The target is the C-terminal domain of the probable glutathione S-transferase gst-36 from Caenorhabditis elegans.

Target sequence: NAVDCARLDMIAEVIQEFMSSSGMGKFSRVLLGMIQANKEQFFKENVLPDVEKYAPIVEKFLLENGNNGLLLGDRETWVDVFAAESFSKLIDYGSPDALDAYPHILALINRVFNHPNIKKYVSQRKATPA

Starting nanobody, numbered sequentially along the chain: QVKLEESGGGSVQTGGSLRLTCAASGRTSDIAVMGWFRQAPGKEREFVSGIINYRDRTGYADSVKGRFTISRDNAKNTVDLQMNSLKPEDTAIYYCAAARVFGSKFPEIKFDYWGQGTQVTVSS

The two are predicted to dock like this:
Amino acid sequence: NAVDCARLDMIAEVIQEFMSSSGMGKFSRVLLGMIQANKEQFFKENVLPDVEKYAPIVEKFLLENGNNGLLLGDRETWVDVFAAESFSKLIDYGSPDALDAYPHILALINRVFNHPNIKKYVSQRKATPA
Amino acid sequence: QVKLEESGGGSVQTGGSLRLTCAASGRTSDIAVMGWFRQAPGKEREFVSGIINYRDRTGYADSVKGRFTISRDNAKNTVDLQMNSLKPEDTAIYYCAAARVFGSKFPEIKFDYWGQGTQVTVSS
């Protein structure tokens, strides 16, 4: 419905803003050597401040959705996959403790990556007319 | 509601090997971490080994590093602990545990579900 669509758009915009932020937006280029920087120092000084700005907002979205492990509604949507893929880079390529303060984001990551059919289901659902 | 059942315990001589298996049943889709703890008579329960489902990240107590190996089979919802080069001080009841929430540090993980334990006895 229109309210769910608007809320989905809002959630997606927060995640996109995080991924486009001044530190996080450069992180992949630092990892690939396209920006010359000490990776550990860049993560700590530039990426973590962005995490501290955006992760609490995403954690709150998860809590506000009835604490059911999802960002919106009662079934997986593409924003769950988008959030899980975006934030998992922090623990995969940054530091393993980067999300320890955000247990609901960690639970979402576990949910998306441990259920390989979620990505396929969400992709097929988005592409298939009603 | 997760139920954990351990198997593979028993008696071996010093230097021997045992393989413990923990099978999870029930609502296993929410499990993020499985691990092993042990309790020797008169001592407090201590962490032995764990595995975080995300990227199969493992951890070990210092006393077992290099001798014990943890592995999991997500399709079967099982976790195995291969115990090699066993010593008398490894004698204990071994407990399987599972948690729904993971973090980077195994001692800080709150384990929600526990098995009944299986006895491991290592004789001289």
């Amino acid at each position: 419905n229109a309210v769910d669509c608007a809320r989905l758009d809002m959630i997606a915009e927060v995640i996109q803003e995080f991924m486009s932020s001044s530190g996080m937006g450069k992180f992949s280029r630092v990892l690939l050597g396209m920006i010359q920087a000490n990776k550990e120092q860049f993560f700590k000084e530039n990426v973590l401040p962005d995490v501290e700005k955006y992760a609490p907002i995403v954690e709150k979205f998860l809590l506000e959705n009835g604490n059911n492990g999802l960002l919106l509604g009662d079934r997986e949507t593409w924003v769950d996959v988008f959030a899980a893929e975006s934030f998992s880079k922090l623990i995969d390529y940054g530091s393993p403790d980067a999300l320890d303060a955000y247990p609901h984001i960690l639970a979402l990551i576990n949910r998306v990556f441990n259920h390989p059919n979620i990505k396929k289901y969400v992709s097929q659902r988005k592409a298939t007319p009603a | 509601q997760v139920k954990l059942e351990e198997s593979g315990g028993g008696s071996v001589q010093t230097g021997g090997s045992l393989r413990l298996t923990c099978a999870a049943s029930g609502r296993t889709s929410d499990i993020a971490v499985m691990g092993w703890f042990r309790q020797a008579p008169g001592k407090e329960r201590e962490f032995v080994s764990g595995i975080i489902n995300y990227r199969d990240r493992t951890g070990y107590a210092d006393s077992v590093k290099g001798r014990f190996t943890i592995s999991r089979d997500n399709a079967k919802n099982t976790v195995d602990l291969q115990m090699n080069s066993l010593k008398p001080e490894d004698t204990a009841i071994y407990y399987c545990a599972a948690a729904r929430v993971f973090g980077s540090k195994f001692p800080e993980i709150k384990f929600d579900y526990w098995g009944q334990g299986t006895q491991v006895t290592v004789s001289s």

All structures and binding outcomes here are computer predictions, not measurements.

The first trial makes the swap S104->P in the binder's CDR3, and the modelled interaction gets much weaker. S104 rests against target P96 and D97 and hydrogen bonds to target D100 through both side chain and backbone. The variant has no reliable placement on the target. Proline lacks both a hydroxyl and a backbone NH, so it probably cannot maintain those bonds.

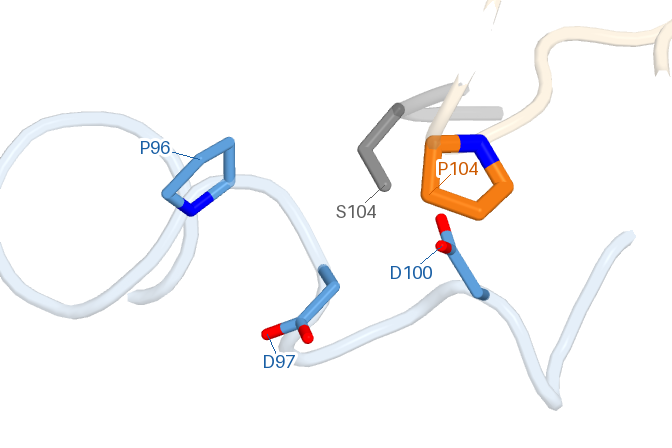
S104->P laid onto the earlier pose near target P96, D97 and D100, with the old side chain gray, the new one orange and target residues blue. These views use one predicted model apiece and draw its polar contacts as dashes; the description keeps to bonds found in a majority of the models.

Trial 2 tries S104->Y and gives a far poorer predicted binder, again without a settled pose. Tyrosine has a hydroxyl, but carries it at the end of a large ring. The site beside target D100 seems to need a hydrogen-bonding group close to the backbone.

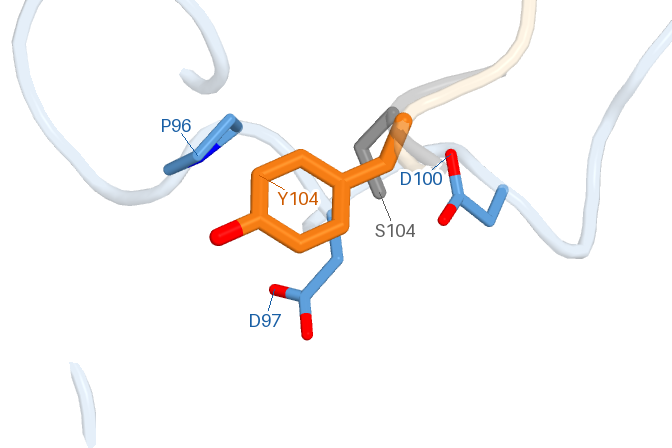
S104->Y laid onto the earlier pose, with target P96, D97 and D100.

Trial 3 combines S29->G and D30->F in CDR1 with Y54->M in CDR2. The modelled interaction weakens sharply, and the binder's position becomes uncertain. S29 and D30 only graze the target, whereas Y54 lies against target I91, D92, I109 and F113 and hydrogen bonds to D92. Losing its ring and hydroxyl is a plausible cause, though the swaps cannot be separated.

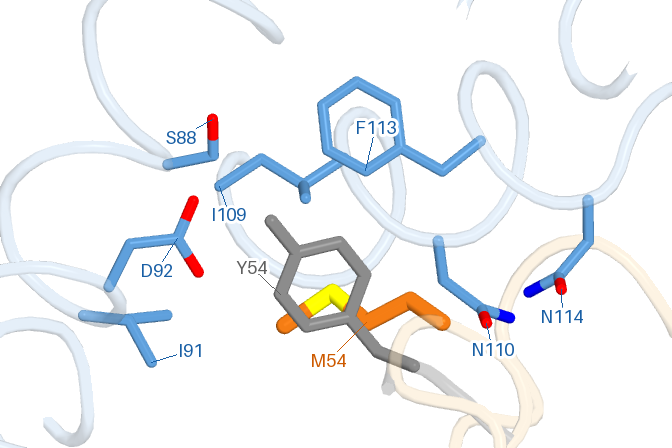
Y54->M among target residues including I91, D92, I109 and F113.

In trial 4, N53->G in CDR2 makes a much poorer predicted binder. Either residue only brushes target N110 and N114, and binder Y54 even gains a contact with target S88, so the contacts do not explain the loss. Glycine may make the loop too flexible.

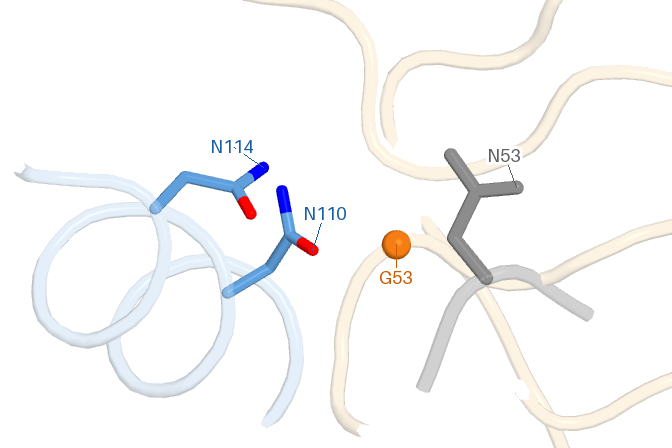
N53->G beside target N110 and N114.

With A32->L in CDR1, trial 5 greatly weakens the modelled interaction. The alanine methyl sits against target N110, and the leucine variant finds no dependable pose. There is probably too little room here for a larger side chain.

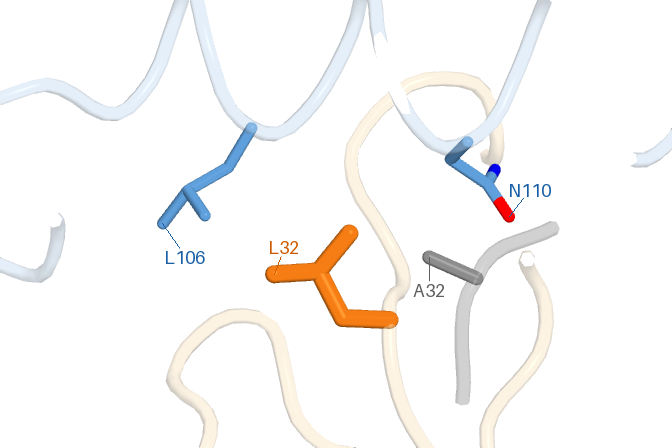
A32->L beside target L106 and N110.

Trial 6 swaps V101->T in CDR3, and the modelled interaction gets stronger. Valine simply leans on target P103. Threonine keeps that contact, adds one with target A107, and hydrogen bonds to the backbone of both. Similar in shape to valine, it appears to preserve the fit while offering the target helix a hydroxyl. This design becomes the current lead.

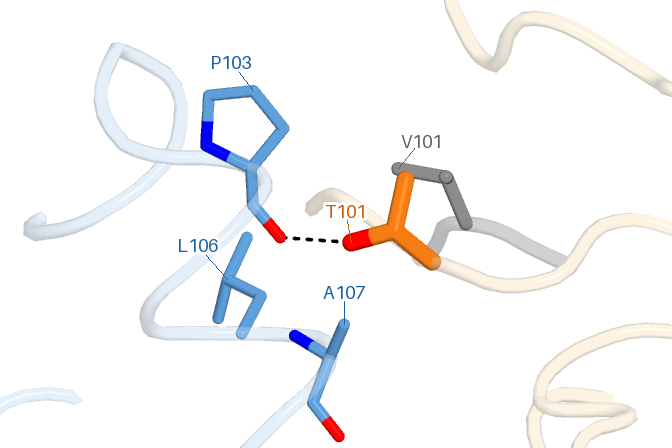
V101->T with target P103, L106 and A107.

Trial 7 brings together Y54->N and R55->I in CDR2 and F102->Y in CDR3. The result is a far poorer predicted binder with no clear pose. The swaps remove the Y54 ring, eliminate the salt bridge from R55 to target D92, and add a hydroxyl where F102 meets target I91, L106 and N110. Any of these could be responsible.

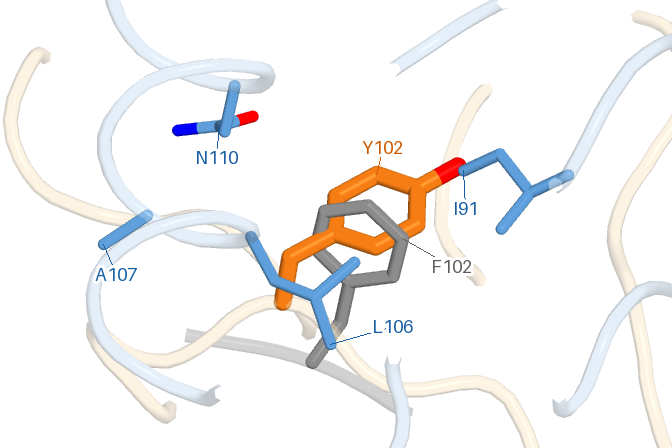
F102->Y laid onto the earlier pose, with target I91, L106, A107 and N110.

Trial 8 introduces R55->Y with the CDR3 swaps G103->N and S104->M. The modelled interaction is much weaker, and no trustworthy pose emerges. G103 has little contact to lose, but tyrosine cannot replace the R55 salt bridge, and methionine lacks the hydroxyl that S104 offers target D100. The damage may be shared.

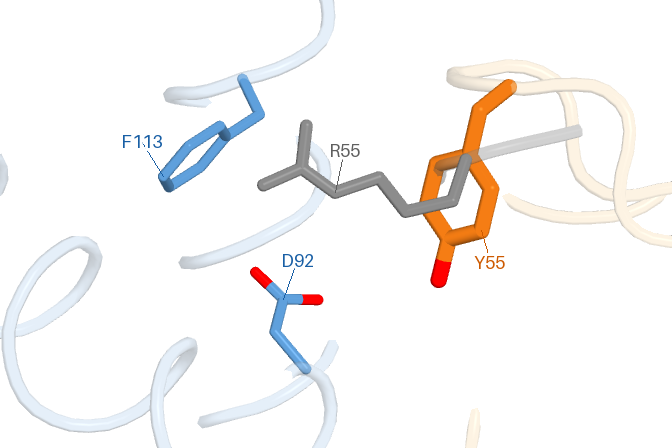
R55->Y laid onto the earlier pose, with target D92 and F113.

In trial 9, G103->K yields a better predicted binder. Glycine only skims target D100 and L106, while lysine lies against D100. Its positive charge may suit this acidic loop, although no salt bridge appears. The gain comes even though binder F102 loses contact with target N110 and binder E108 approaches the like-charged target D100. The current lead now carries T101 and K103.

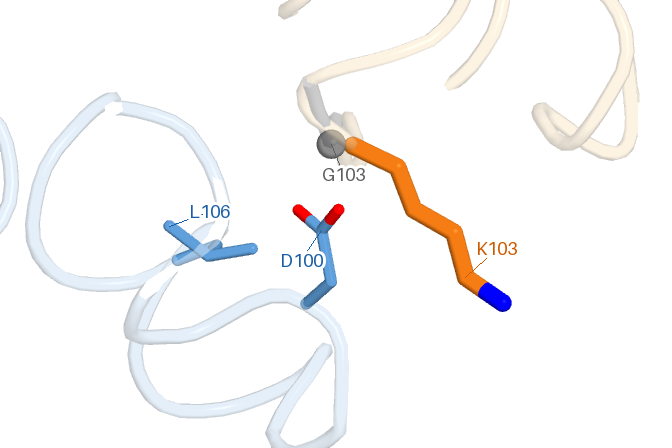
G103->K beside target D100 and L106.

Trial 10 combines S29->F, N53->F and R100->L, one in each CDR, and the modelled interaction strengthens. F29 keeps the backbone hydrogen bond that serine makes to target H115 in the current lead, and adds packing against target R111, H115 and I118. Binder positions 53 and 100 remain at the fringe of the interface, while framework R72 gains a hydrogen bond to target N114. The new ring at 29 is the most visible explanation, but it is not tested alone. All three swaps join the current lead.

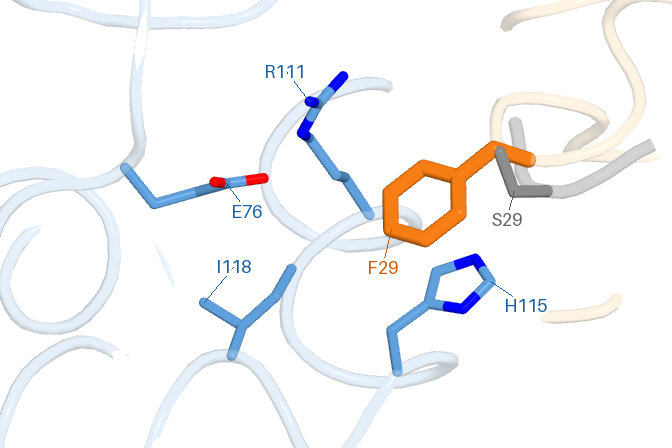
S29->F with target E76, R111, H115 and I118.

After F102->L in trial 11, the modelled interaction is far weaker. Phenylalanine spans target I91 and L106, but leucine reaches only L106. Binder T101 also loses its hold on target P103, and F29 loses target I118, although K103 gains a hydrogen bond to the backbone of target D100. Hydrophobicity alone seems insufficient, and the ring's reach may help seat the whole binder.

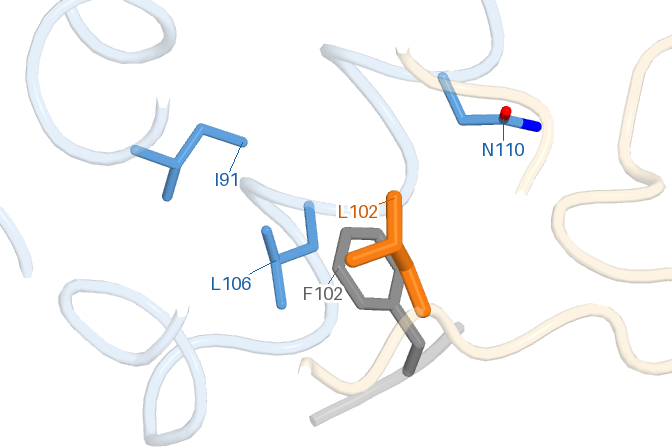
F102->L with target I91, L106 and N110.

Trial 12 makes Y54->T, R55->K and K103->R, producing a much poorer predicted binder that cannot be placed with confidence. Both basic positions keep their charge, but lysine may not reproduce the way R55 pairs with target D92 and now rests on target F113. Threonine also covers far less surface than Y54. Which swap matters most is unresolved.

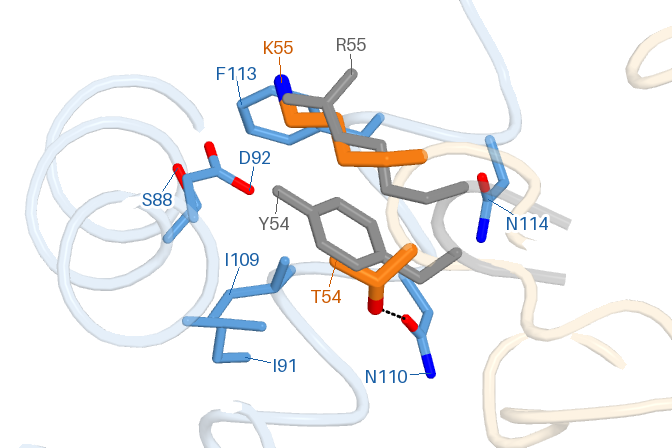
Y54->T and R55->K near target residues including I91, D92, I109 and F113.

Trial 13 tests A32->L, Y54->G and S104->A. The modelled interaction weakens greatly, leaving the pose undefined. Leucine at 32 is already harmful by itself, and the other swaps strip away side-chain hydrogen bonds to target D92 and D100, along with the tyrosine's packing. Their separate costs are unknown.

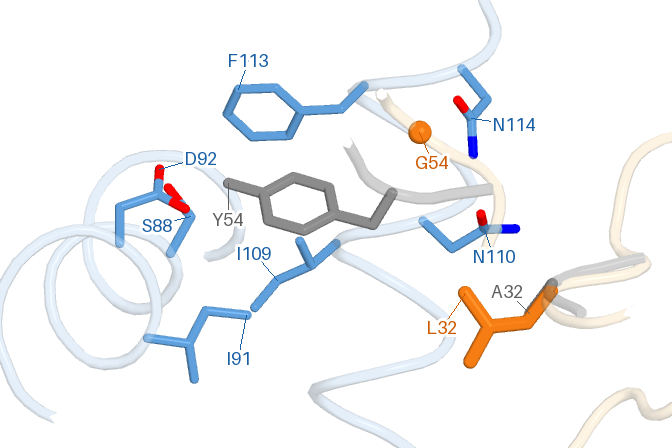
Y54->G and A32->L laid onto the earlier pose, near target residues including D92, N110 and F113.

A32->K alone, in trial 14, gives a far poorer predicted binder with no convincing pose. A long, charged side chain fares as badly beside target N110 as hydrophobic leucine does, which suggests that size is the limit.

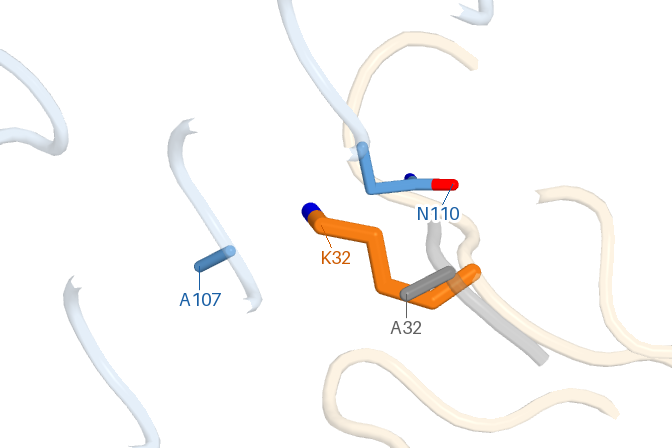
A32->K beside target A107 and N110.

Trial 15 swaps F102->N, and the modelled interaction becomes much weaker. Asparagine gives up the packing on target I91 and L106, only grazing target L106 and D100. Binder F29 loses target H115 and I118, and binder R72 nears the like-charged target K119. New contacts from binder Y54 to target S88 and binder N74 to the backbone of target N114 do not compensate. As with leucine, removing the ring seems to unsettle distant parts of the interface.

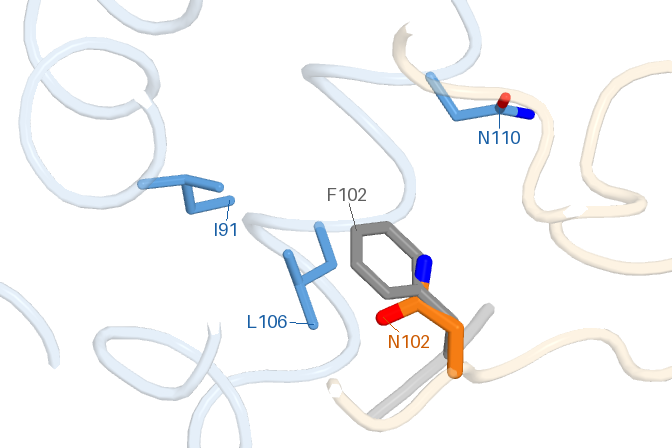
F102->N with target I91, L106 and N110.

The best design is therefore that of trial 10, a far better predicted binder than the start, with a confidently modelled interface. It carries S29->F, N53->F, R100->L, V101->T and G103->K.

Final sequence: QVKLEESGGGSVQTGGSLRLTCAASGRTFDIAVMGWFRQAPGKEREFVSGIIFYRDRTGYADSVKGRFTISRDNAKNTVDLQMNSLKPEDTAIYYCAAALTFKSKFPEIKFDYWGQGTQVTVSS

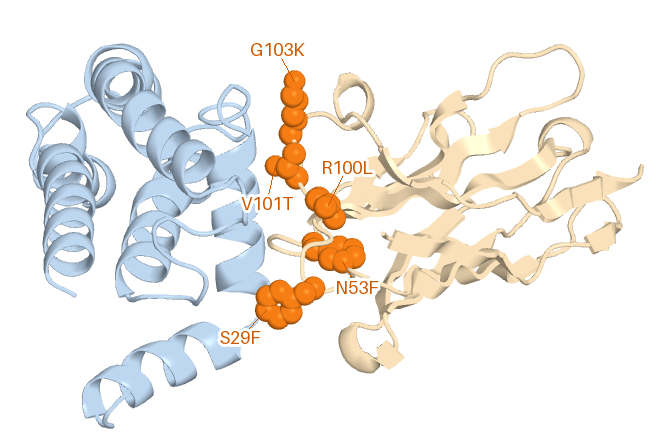
The final complex, with the target pale blue, the binder pale orange and the changed side chains as orange spheres.

The predictions favor a binder that covers the target's hydrophobic helical surface with aromatic rings: F102 on I91 and L106, and Y54 on I91, I109 and F113. Target D92 is met by the hydroxyl of binder Y54 and the charge of R55, though these two are only ever changed alongside other residues. In CDR3, the predictions favor threonine at 101 for bonding to the target backbone, lysine at 103 against target D100, and a small serine at 104 to hydrogen bond to that same aspartate.

In CDR1, position 32 should stay small beside target N110. Binder F29 covers target R111, H115 and I118, supported by a salt bridge from binder D30 to R111 and a backbone hydrogen bond from binder I31 to N110. The changes to avoid, on these predictions, are bulk at 32, glycine at 53, proline or a large side chain at 104, and loss of the ring at 102.